Substitutions in a minibinder against a Balneolaceae T9SS sorting domain protein

A tyrosine on one of the target's β-strands is touched by a helix, a loop and a strand of the starting binder. The target is the T9SS type A sorting domain-containing protein from Balneolaceae bacterium, possibly just one domain of it, and the binder has 65 residues. Every structure and outcome here is a model's prediction, and none comes from an experiment.

Target sequence: MLKFSAGGEFLYAATQGEGVFRYQLREVVTTSTEPSLDVPKQIRLNQNYPNPFNPSTVIRYSLAQAAMVQLEVFDTSGRKVATLVHRHKAAGEHTVTFDASKLSSGIYLYKLNANGHQISRKMTLVK

Starting binder: SDEFEEALKKYPKIMQEAMRESKKEYLAKGYKRVFFLVRENDNGNHEFIAFPEKLLEKTLKIYLQ

This is the structural model for those sequences.
């Protein structure tokens, strides 16, 4: 397992049947004939899972390029009740957990802002 | 033994399942290795980015700067 910490971050490598991989950043790609990078083609915000949820759920989103990301949660009156992500993020598939134990049952909206795009979806908390 | 599963044990169950699903999806696409960069946020939520080996250098440049 390759671990990497810069203020609370860890890097893991997973393989088929193995959980350990040695990392060599500067030599990874120079001799490869591999195809072009396989990044998402567009920004996407997925439906949370599970939904309905109690009290935790997972929100997945994808970025076509590195961006400043805001992922926020609002109640039905439009009041912001949580900020899940507010950071510069790499292109790729991102996942964040949400613990709504402090919120009451109901419908909530989660909104992704990145690269001038906004995408919203609803999720249902059932305690 | 599966070192990936051992590494997951320190995270909440919902996080463990999300990482397992991401691993499964990438392996089903034919990638041999899947990397996870994992963070615990100040509010106790967890987040990760999953990516294949060919994106490792580009991804790390963003977080190592």
């Amino acid at each position: 397992m390759l671990k990497f910490s810069a203020g609370g971050e860890f890097l893991y490598a997973a393989t088929q049947g193995e959980g350990v991989f040695r990392y060599q950043l500067r030599e990874v790609v120079t001799t490869s004939t591999e195809p072009s990078l396989d990044v998402p083609k567009q920004i996407r915000l997925n439906q949370n899972y599970p939904n309905p949820f109690n009290p935790s759920t997972v929100i997945r989103y994808s970025l076509a390029q590195a961006a400043m990301v805001q992922l926020e949660v609002f109640d039905t009156s439009g009041r912001k009740v949580a900020t899940l992500v507010h950071r510069h993020k790499a292109a790729g598939e991102h996942t964040v957990t949400f613990d709504a134990s402090k919120l009451s049952s109901g419908i909530y909206l989660y909104k992704l802002n990145a690269n001038g795009h906004q995408i919203s979806r609803k999720m249902t908390l059932v305690k | 033994s599966d070192e990936f599963e051992e590494a997951l044990k320190k995270y909440p169950k919902i996080m463990q399942e999300a990482m397992r699903e991401s691993k499964k999806e990438y392996l089903a696409k034919g990638y041999k290795r899947v990397f996870f960069l994992v963070r615990e946020n100040d509010n106790g939520n967890h987040e990760f980015i999953a990516f294949p080996e060919k994106l490792l250098e580009k991804t790390l440049k963003i977080y190592l700067q």

That tyrosine is target Tyr12. The binder's first strand pairs with the backbone of target Phe10, Tyr12 and Ala14, and its second with target Glu93, Thr95 and Thr97. Below, residues belong to the binder unless marked as the target's. Each mutant is made from the running best and compared with it, and its substitutions carry forward only if it ranks higher.

1. Q: What do Phe35→Tyr, Val38→Phe and Asn41→Asp do to the starting design? A: They are predicted to destabilize the complex greatly, leaving no reliable pose. All lie in the first strand, where Phe35 rests on target Leu11 and Ala13, Val38 on target Tyr12, and Asn41 only grazes the target. A ring at 38 may crowd the strand pairing, but no substitution is isolated.

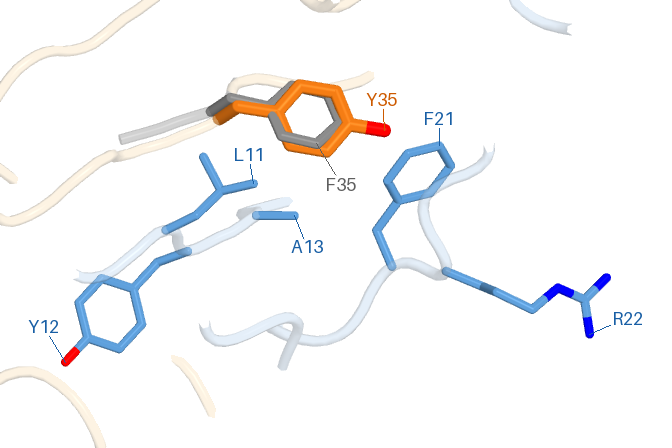
Phe35→Tyr, laid onto the earlier pose near target Leu11, Tyr12 and Ala13, with the old side chain gray, the new one orange and target residues blue. Dashes in these pictures mark polar contacts in a single prediction; some don't hold up in repeat predictions, and the text doesn't count them.

2. Q: How does the loop substitution Leu56→Phe fare? A: It ranks lower. Leu56 lies against target Leu11, whereas the phenylalanine finds no lasting contact, and Tyr63 loses its hydrogen bond to the backbone of target Ala90. The rigid ring probably fits this spot less well.

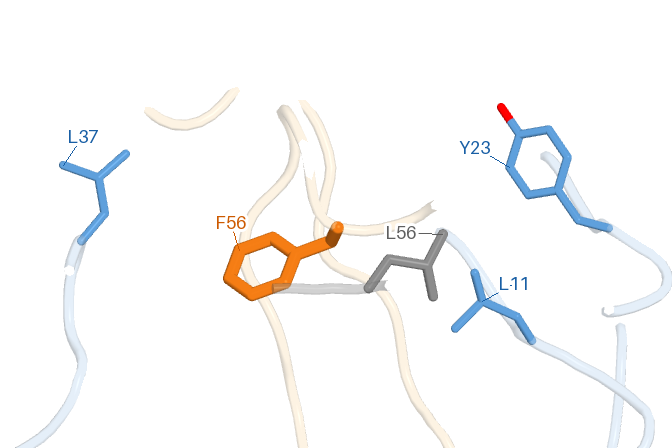
Leu56→Phe with target Leu11, Tyr23 and Leu37.

3. Q: What follows from Glu47→Ile, Ile49→Phe and Lys54→Ser? A: The mutant is expected to be a much weaker binder, with no dependable pose. In the second strand, Glu47 forms a salt bridge with target Lys89 and Ile49 leans on target His94; loop residue Lys54 touches target Leu37 and Asp38. Losing the charge pair is one plausible cause.

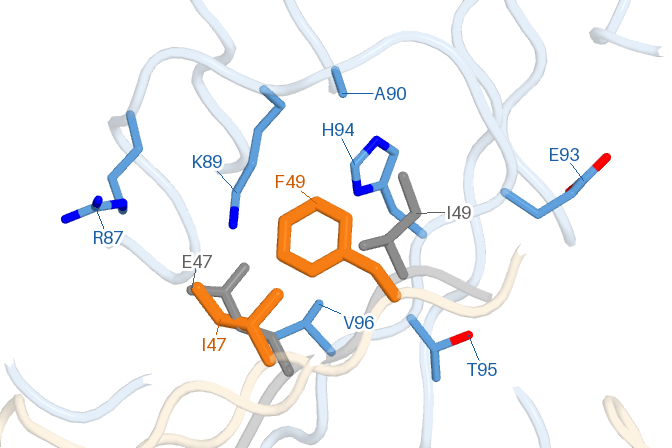
Glu47→Ile and Ile49→Phe, laid onto the earlier pose near target Lys89, His94 and Val96.

4. Q: Where does a mutant with Ile14→Pro, Ser22→Ala and Phe35→Tyr rank? A: Below the running best. Ile14, in the second helix, covers target Ser56, Thr57, Val58 and Thr97, a patch that proline hardly reaches, and proline also tends to disrupt helices. Ser22 has little contact to lose. Tyr35 keeps the packing on target Leu11 and Ala13, so it is unlikely to explain the first mutant's lost pose alone.

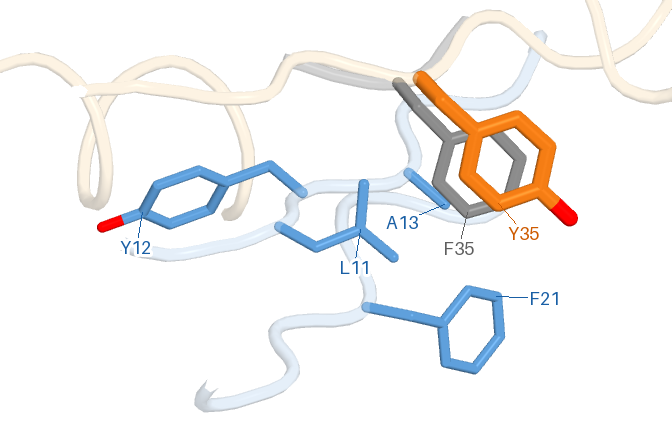
Phe35→Tyr with target Leu11, Tyr12, Ala13 and Phe21.

5. Q: What is the effect of Arg39→Asn on its own? A: It is predicted to destabilize the complex severely, and no trustworthy pose remains. From the first strand, Arg39 packs against target Glu9 and Arg87 and forms a salt bridge with the glutamate. Short, neutral asparagine lacks both its reach and its charge, which apparently outweighs any relief from repulsion by target Arg87.

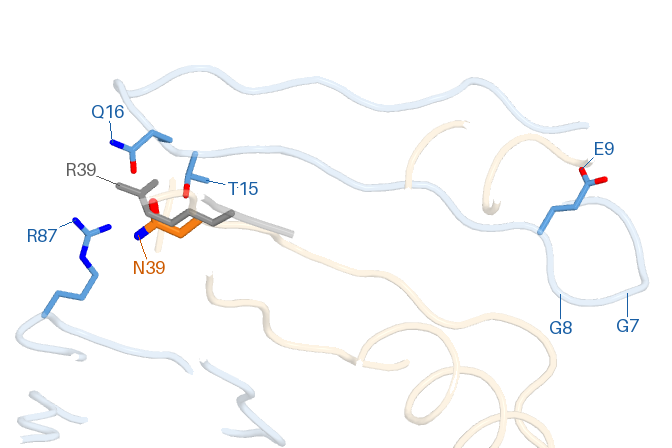
Arg39→Asn with target Gly8, Glu9 and Arg87.

6. Q: How do Glu25→Val, Glu47→Val and Ile49→Val perform together? A: They rank far lower, without a credible pose. Valine cannot replace the salt bridges from Glu25 to target Arg60 or from Glu47 to target Lys89, and it offers target His94 less surface than Ile49. Valine suits strands in general, but that does not rescue this combination.

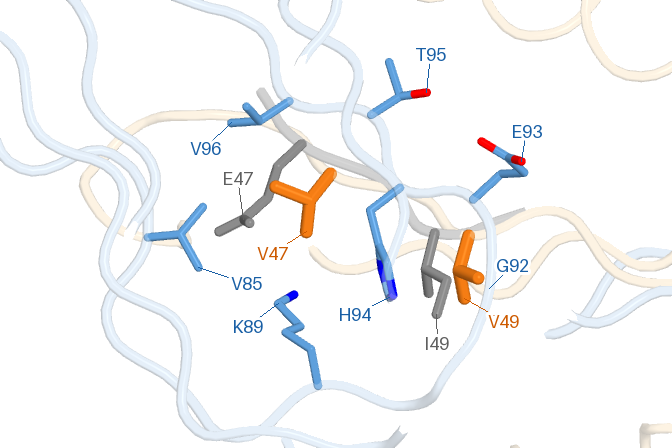
Glu47→Val and Ile49→Val with target Lys89, His94 and Val96.

7. Q: What comes of Glu25→Met, Arg33→Trp and Tyr63→Trp? A: The mutant is expected to be a much stronger binder and becomes the running best. In the loop before the first strand, Arg33 touches only target Thr15, while Trp33 also covers target Ala13 and Phe21, a nonpolar patch suited to a broad ring. Met25 gives up the salt bridge to target Arg60, and Trp63 trades contact with target Ala90 for a glancing touch on target Glu9 and Arg87. Trp33 is the likeliest contributor, though it is not tested alone.

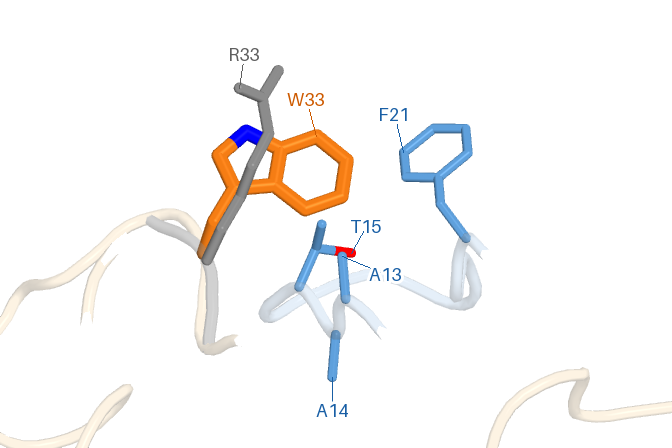
Arg33→Trp with target Ala13, Ala14, Thr15 and Phe21.

8. Q: What does Leu56→Asn do? A: It is predicted to stabilize the complex and joins the running best. Packing on target Leu11 gives way to a hydrogen bond with the backbone of target Glu34. Elsewhere, Lys29 gains a salt bridge to target Asp38 and Tyr26 packs against that residue, although Tyr31 loses its hydrogen bond to it. A small amide may hold this target loop in a way that leucine and phenylalanine cannot.

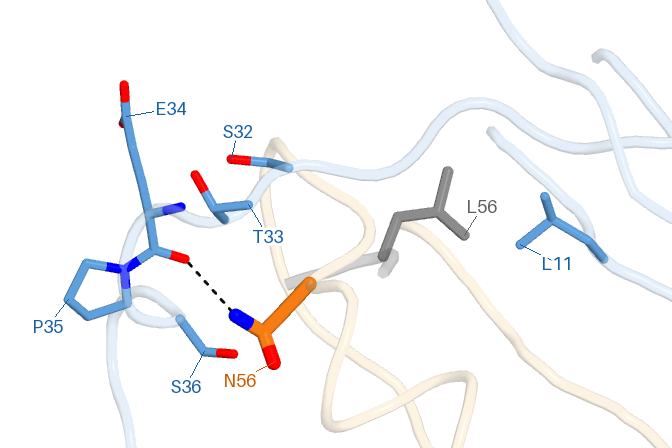
Leu56→Asn with target Leu11, Ser32, Glu34 and Pro35.

9. Q: How does the running best respond to Arg39→Asn, Phe48→Arg and Thr59→Lys? A: Its rank falls steeply, and the pose becomes unreliable. Phe48 lies on target Thr95 within the second strand pairing, and Thr59, in the last helix, meets target Ala90. Asn39 alone undoes the starting pose, so it may be enough here, leaving the other substitutions hard to judge.

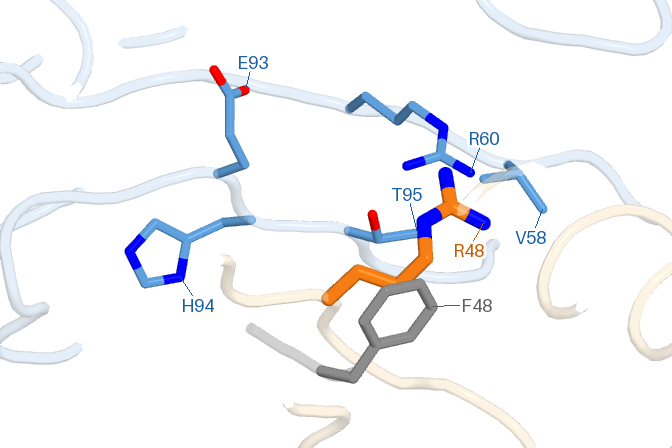
Phe48→Arg, laid onto the earlier pose near target Val58, Arg60 and Thr95.

10. Q: What happens with Glu3→His, Lys32→Gln and Ala50→Phe? A: The mutant ranks far lower, and its pose shifts. His3 loses the first helix's contacts with target Gly19 and Val20, and the backbone at loop position 32 bonds to target Leu25 instead of Thr15. Ala50 pairs with the backbone of target Glu93, which Phe50 only brushes. Bulk at the end of that strand may contribute.

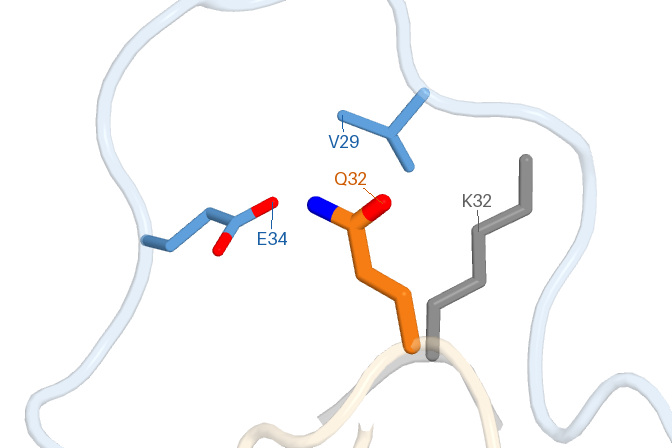
Lys32→Gln, with the old binder laid onto the new pose near target Val29 and Glu34.

11. Q: What is the outcome of Phe35→Tyr, Val38→Phe and Ile62→Lys? A: A much weaker binder is expected, and no pose is convincing. Ile62 packs from the last helix against target His88, Lys89 and Ala90, where another positive charge may be unwelcome. The mutant also shares Tyr35 and Phe38 with the first one; since Tyr35 can keep its contacts, suspicion falls more on Phe38.

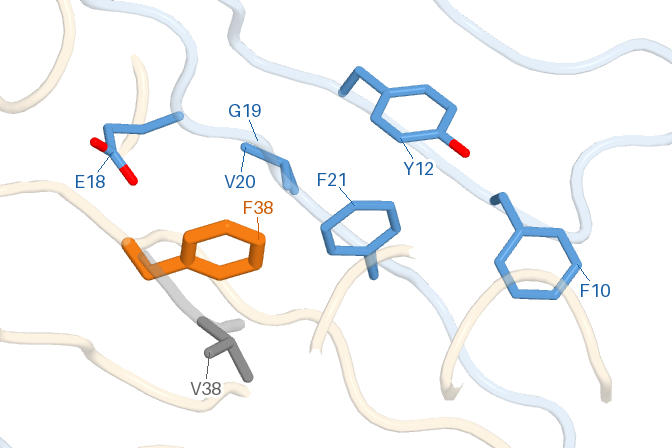
Val38→Phe with target Phe10, Tyr12, Val20 and Phe21.

12. Q: How do Ile49→Ser, Leu60→Lys and Ile62→Glu compare with the running best? A: They are predicted to destabilize the complex greatly. In a shifted pose, Ser49 hydrogen-bonds to target His94 instead of packing on it, and Lys60, replacing a barely engaged leucine, forms a salt bridge with target Glu18. Glu62 loses the contacts with target His88, Lys89 and Ala90. The new polar bonds seem a poor exchange for nonpolar packing.

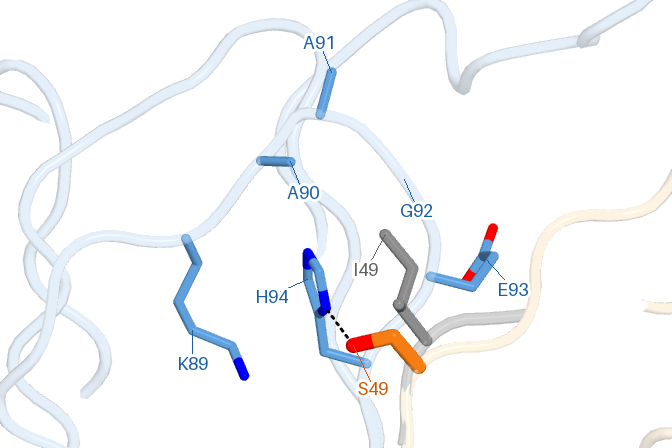
Ile49→Ser with target Lys89, Glu93 and His94.

13. Q: What does Lys29→Glu do in the second helix? A: It ranks far lower. The salt bridge to target Asp38 disappears, and Tyr31 stops packing on target Leu37 and Asp38. Glutamate presumably repels the aspartate that lysine attracts, loosening the neighbouring contacts too.

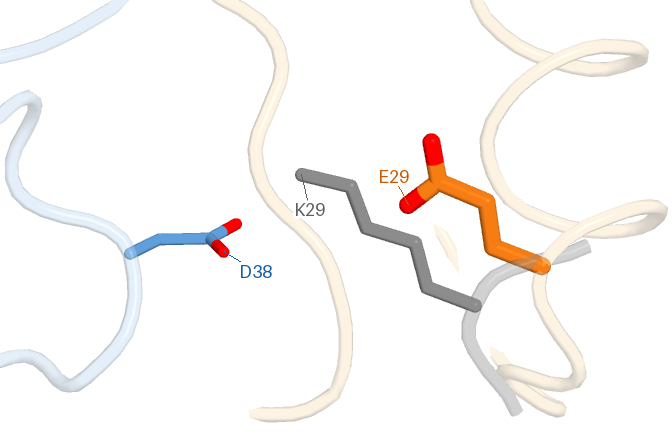
Lys29→Glu with target Asp38.

14. Q: How does Arg39→Gln fare? A: It is expected to be a far weaker binder. Glutamine hydrogen-bonds to target Arg87 and Lys89, removing the like-charge encounter with them, but the salt bridge to target Glu9 is gone and the pose moves. Together with the asparagine result, this suggests that the charge pair helps position the first strand.

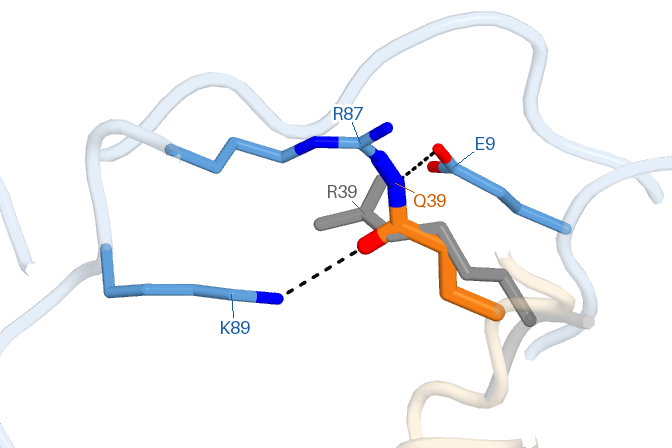
Arg39→Gln with target Glu9, Arg87 and Lys89.

15. Q: What results from Ile49→Arg? A: A large destabilization is predicted. Arginine still packs on target His94 and adds a salt bridge to target Glu34 and a hydrogen bond to the backbone of target Ala91. However, the pose shifts, and Tyr26, Lys29 and Tyr31 all lose target Asp38. The local gains appear to come at the expense of the wider interface.

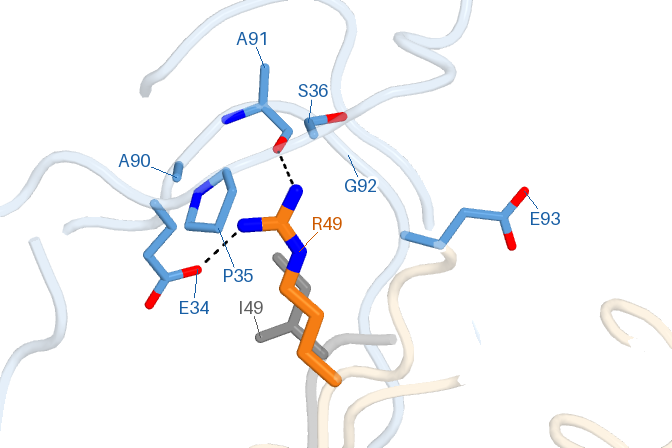
Ile49→Arg with target Glu34, Ala91 and Glu93.

16. Q: Where do Lys10→Tyr, Tyr26→Asn and Val38→Leu place the design? A: Far below the running best, with no reliable pose. Tyr10 removes a loop charge near the like-charged target Arg22, while Asn26 removes a ring that rests on target Asp38. Leucine, like phenylalanine, may be too large at 38 beside target Tyr12, although that position never changes alone.

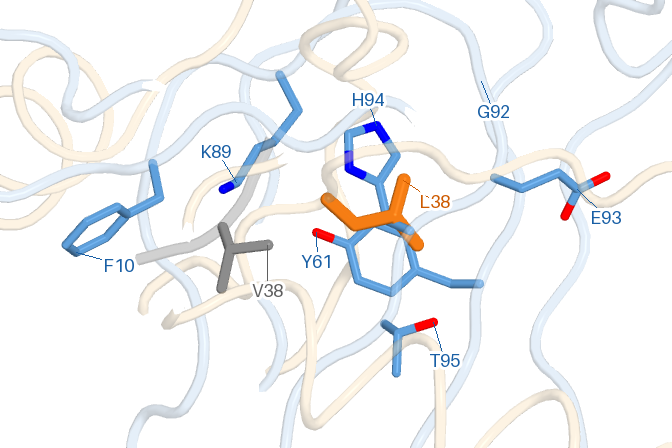
Val38→Leu, laid onto the earlier pose near target Phe10, Tyr61 and His94.

17. Q: What do Lys29→Asn, Lys32→Arg and Phe35→Leu bring? A: The mutant is expected to be a weaker binder. Asn29 loses the salt bridge to target Asp38, and Arg32 lacks the backbone hydrogen bond to target Thr15. Leu35 still packs on target Leu11 and Ala13, but Val38 no longer pairs with target Phe10. The missing charge at 29 is a plausible part of the cost.

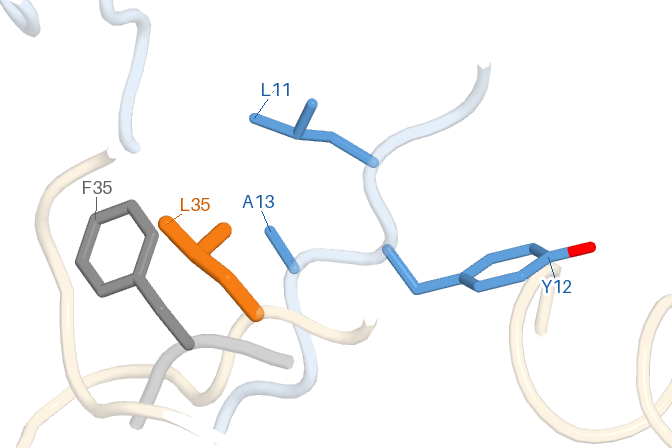
Phe35→Leu with target Leu11, Tyr12 and Ala13.

18. Q: What is the effect of Tyr11→Phe, Asn41→Pro and Glu53→Ala? A: The mutant ranks much lower. In its loop, Phe11 keeps the packing on target Tyr12 but loses the hydrogen bond. Pro41 places a poor strand former where asparagine scarcely meets the target, and loop residue Ala53 gives up contact with target Leu37. Glu3 and Phe4 also leave target Val20. The contacts do not single out a cause.

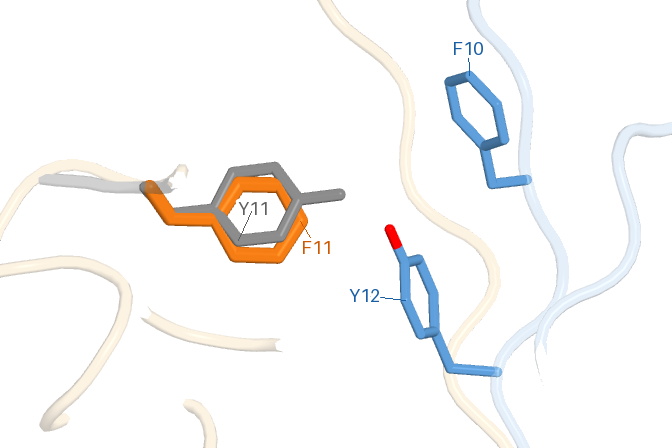
Tyr11→Phe with target Phe10 and Tyr12.

The best design overall is mutant 8, which carries Glu25→Met, Arg33→Trp, Leu56→Asn and Tyr63→Trp. It ranks far higher than the start, and its interface is predicted with confidence.

Final binder: SDEFEEALKKYPKIMQEAMRESKKMYLAKGYKWVFFLVRENDNGNHEFIAFPEKLNEKTLKIWLQ

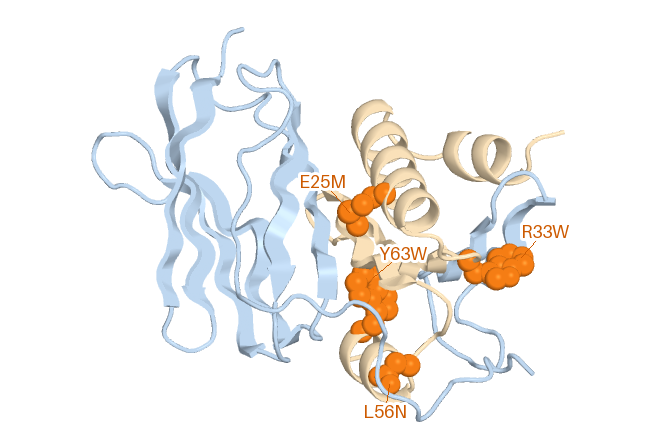
The final complex, with the target pale blue, the binder pale orange and side chains that differ from the start as orange spheres.

The predictions favor a binder that keeps both strand pairings, along target Phe10 to Ala14 and Glu93 to Thr97. Single substitutions give the clearest guidance: a long positive side chain at 39 for target Glu9, a positive one at 29 for target Asp38, a small polar one at 56 for the backbone of target Glu34, and isoleucine over arginine at 49 against target His94.

Combined substitutions suggest, less firmly, a broad aromatic at 33 over target Ala13 and Phe21, compact Val38 and hydrogen-bonding Tyr11 at target Tyr12, an acid at 47 for target Lys89, and nonpolar packing at 14, 35 and 62. The predictions disfavor neutral amides at 39, an acid at 29, phenylalanine at 56 and, tentatively, extra bulk at 38 or 50 and proline at 14 or 41. They also warn against new polar contacts that come with a shift of the whole binder.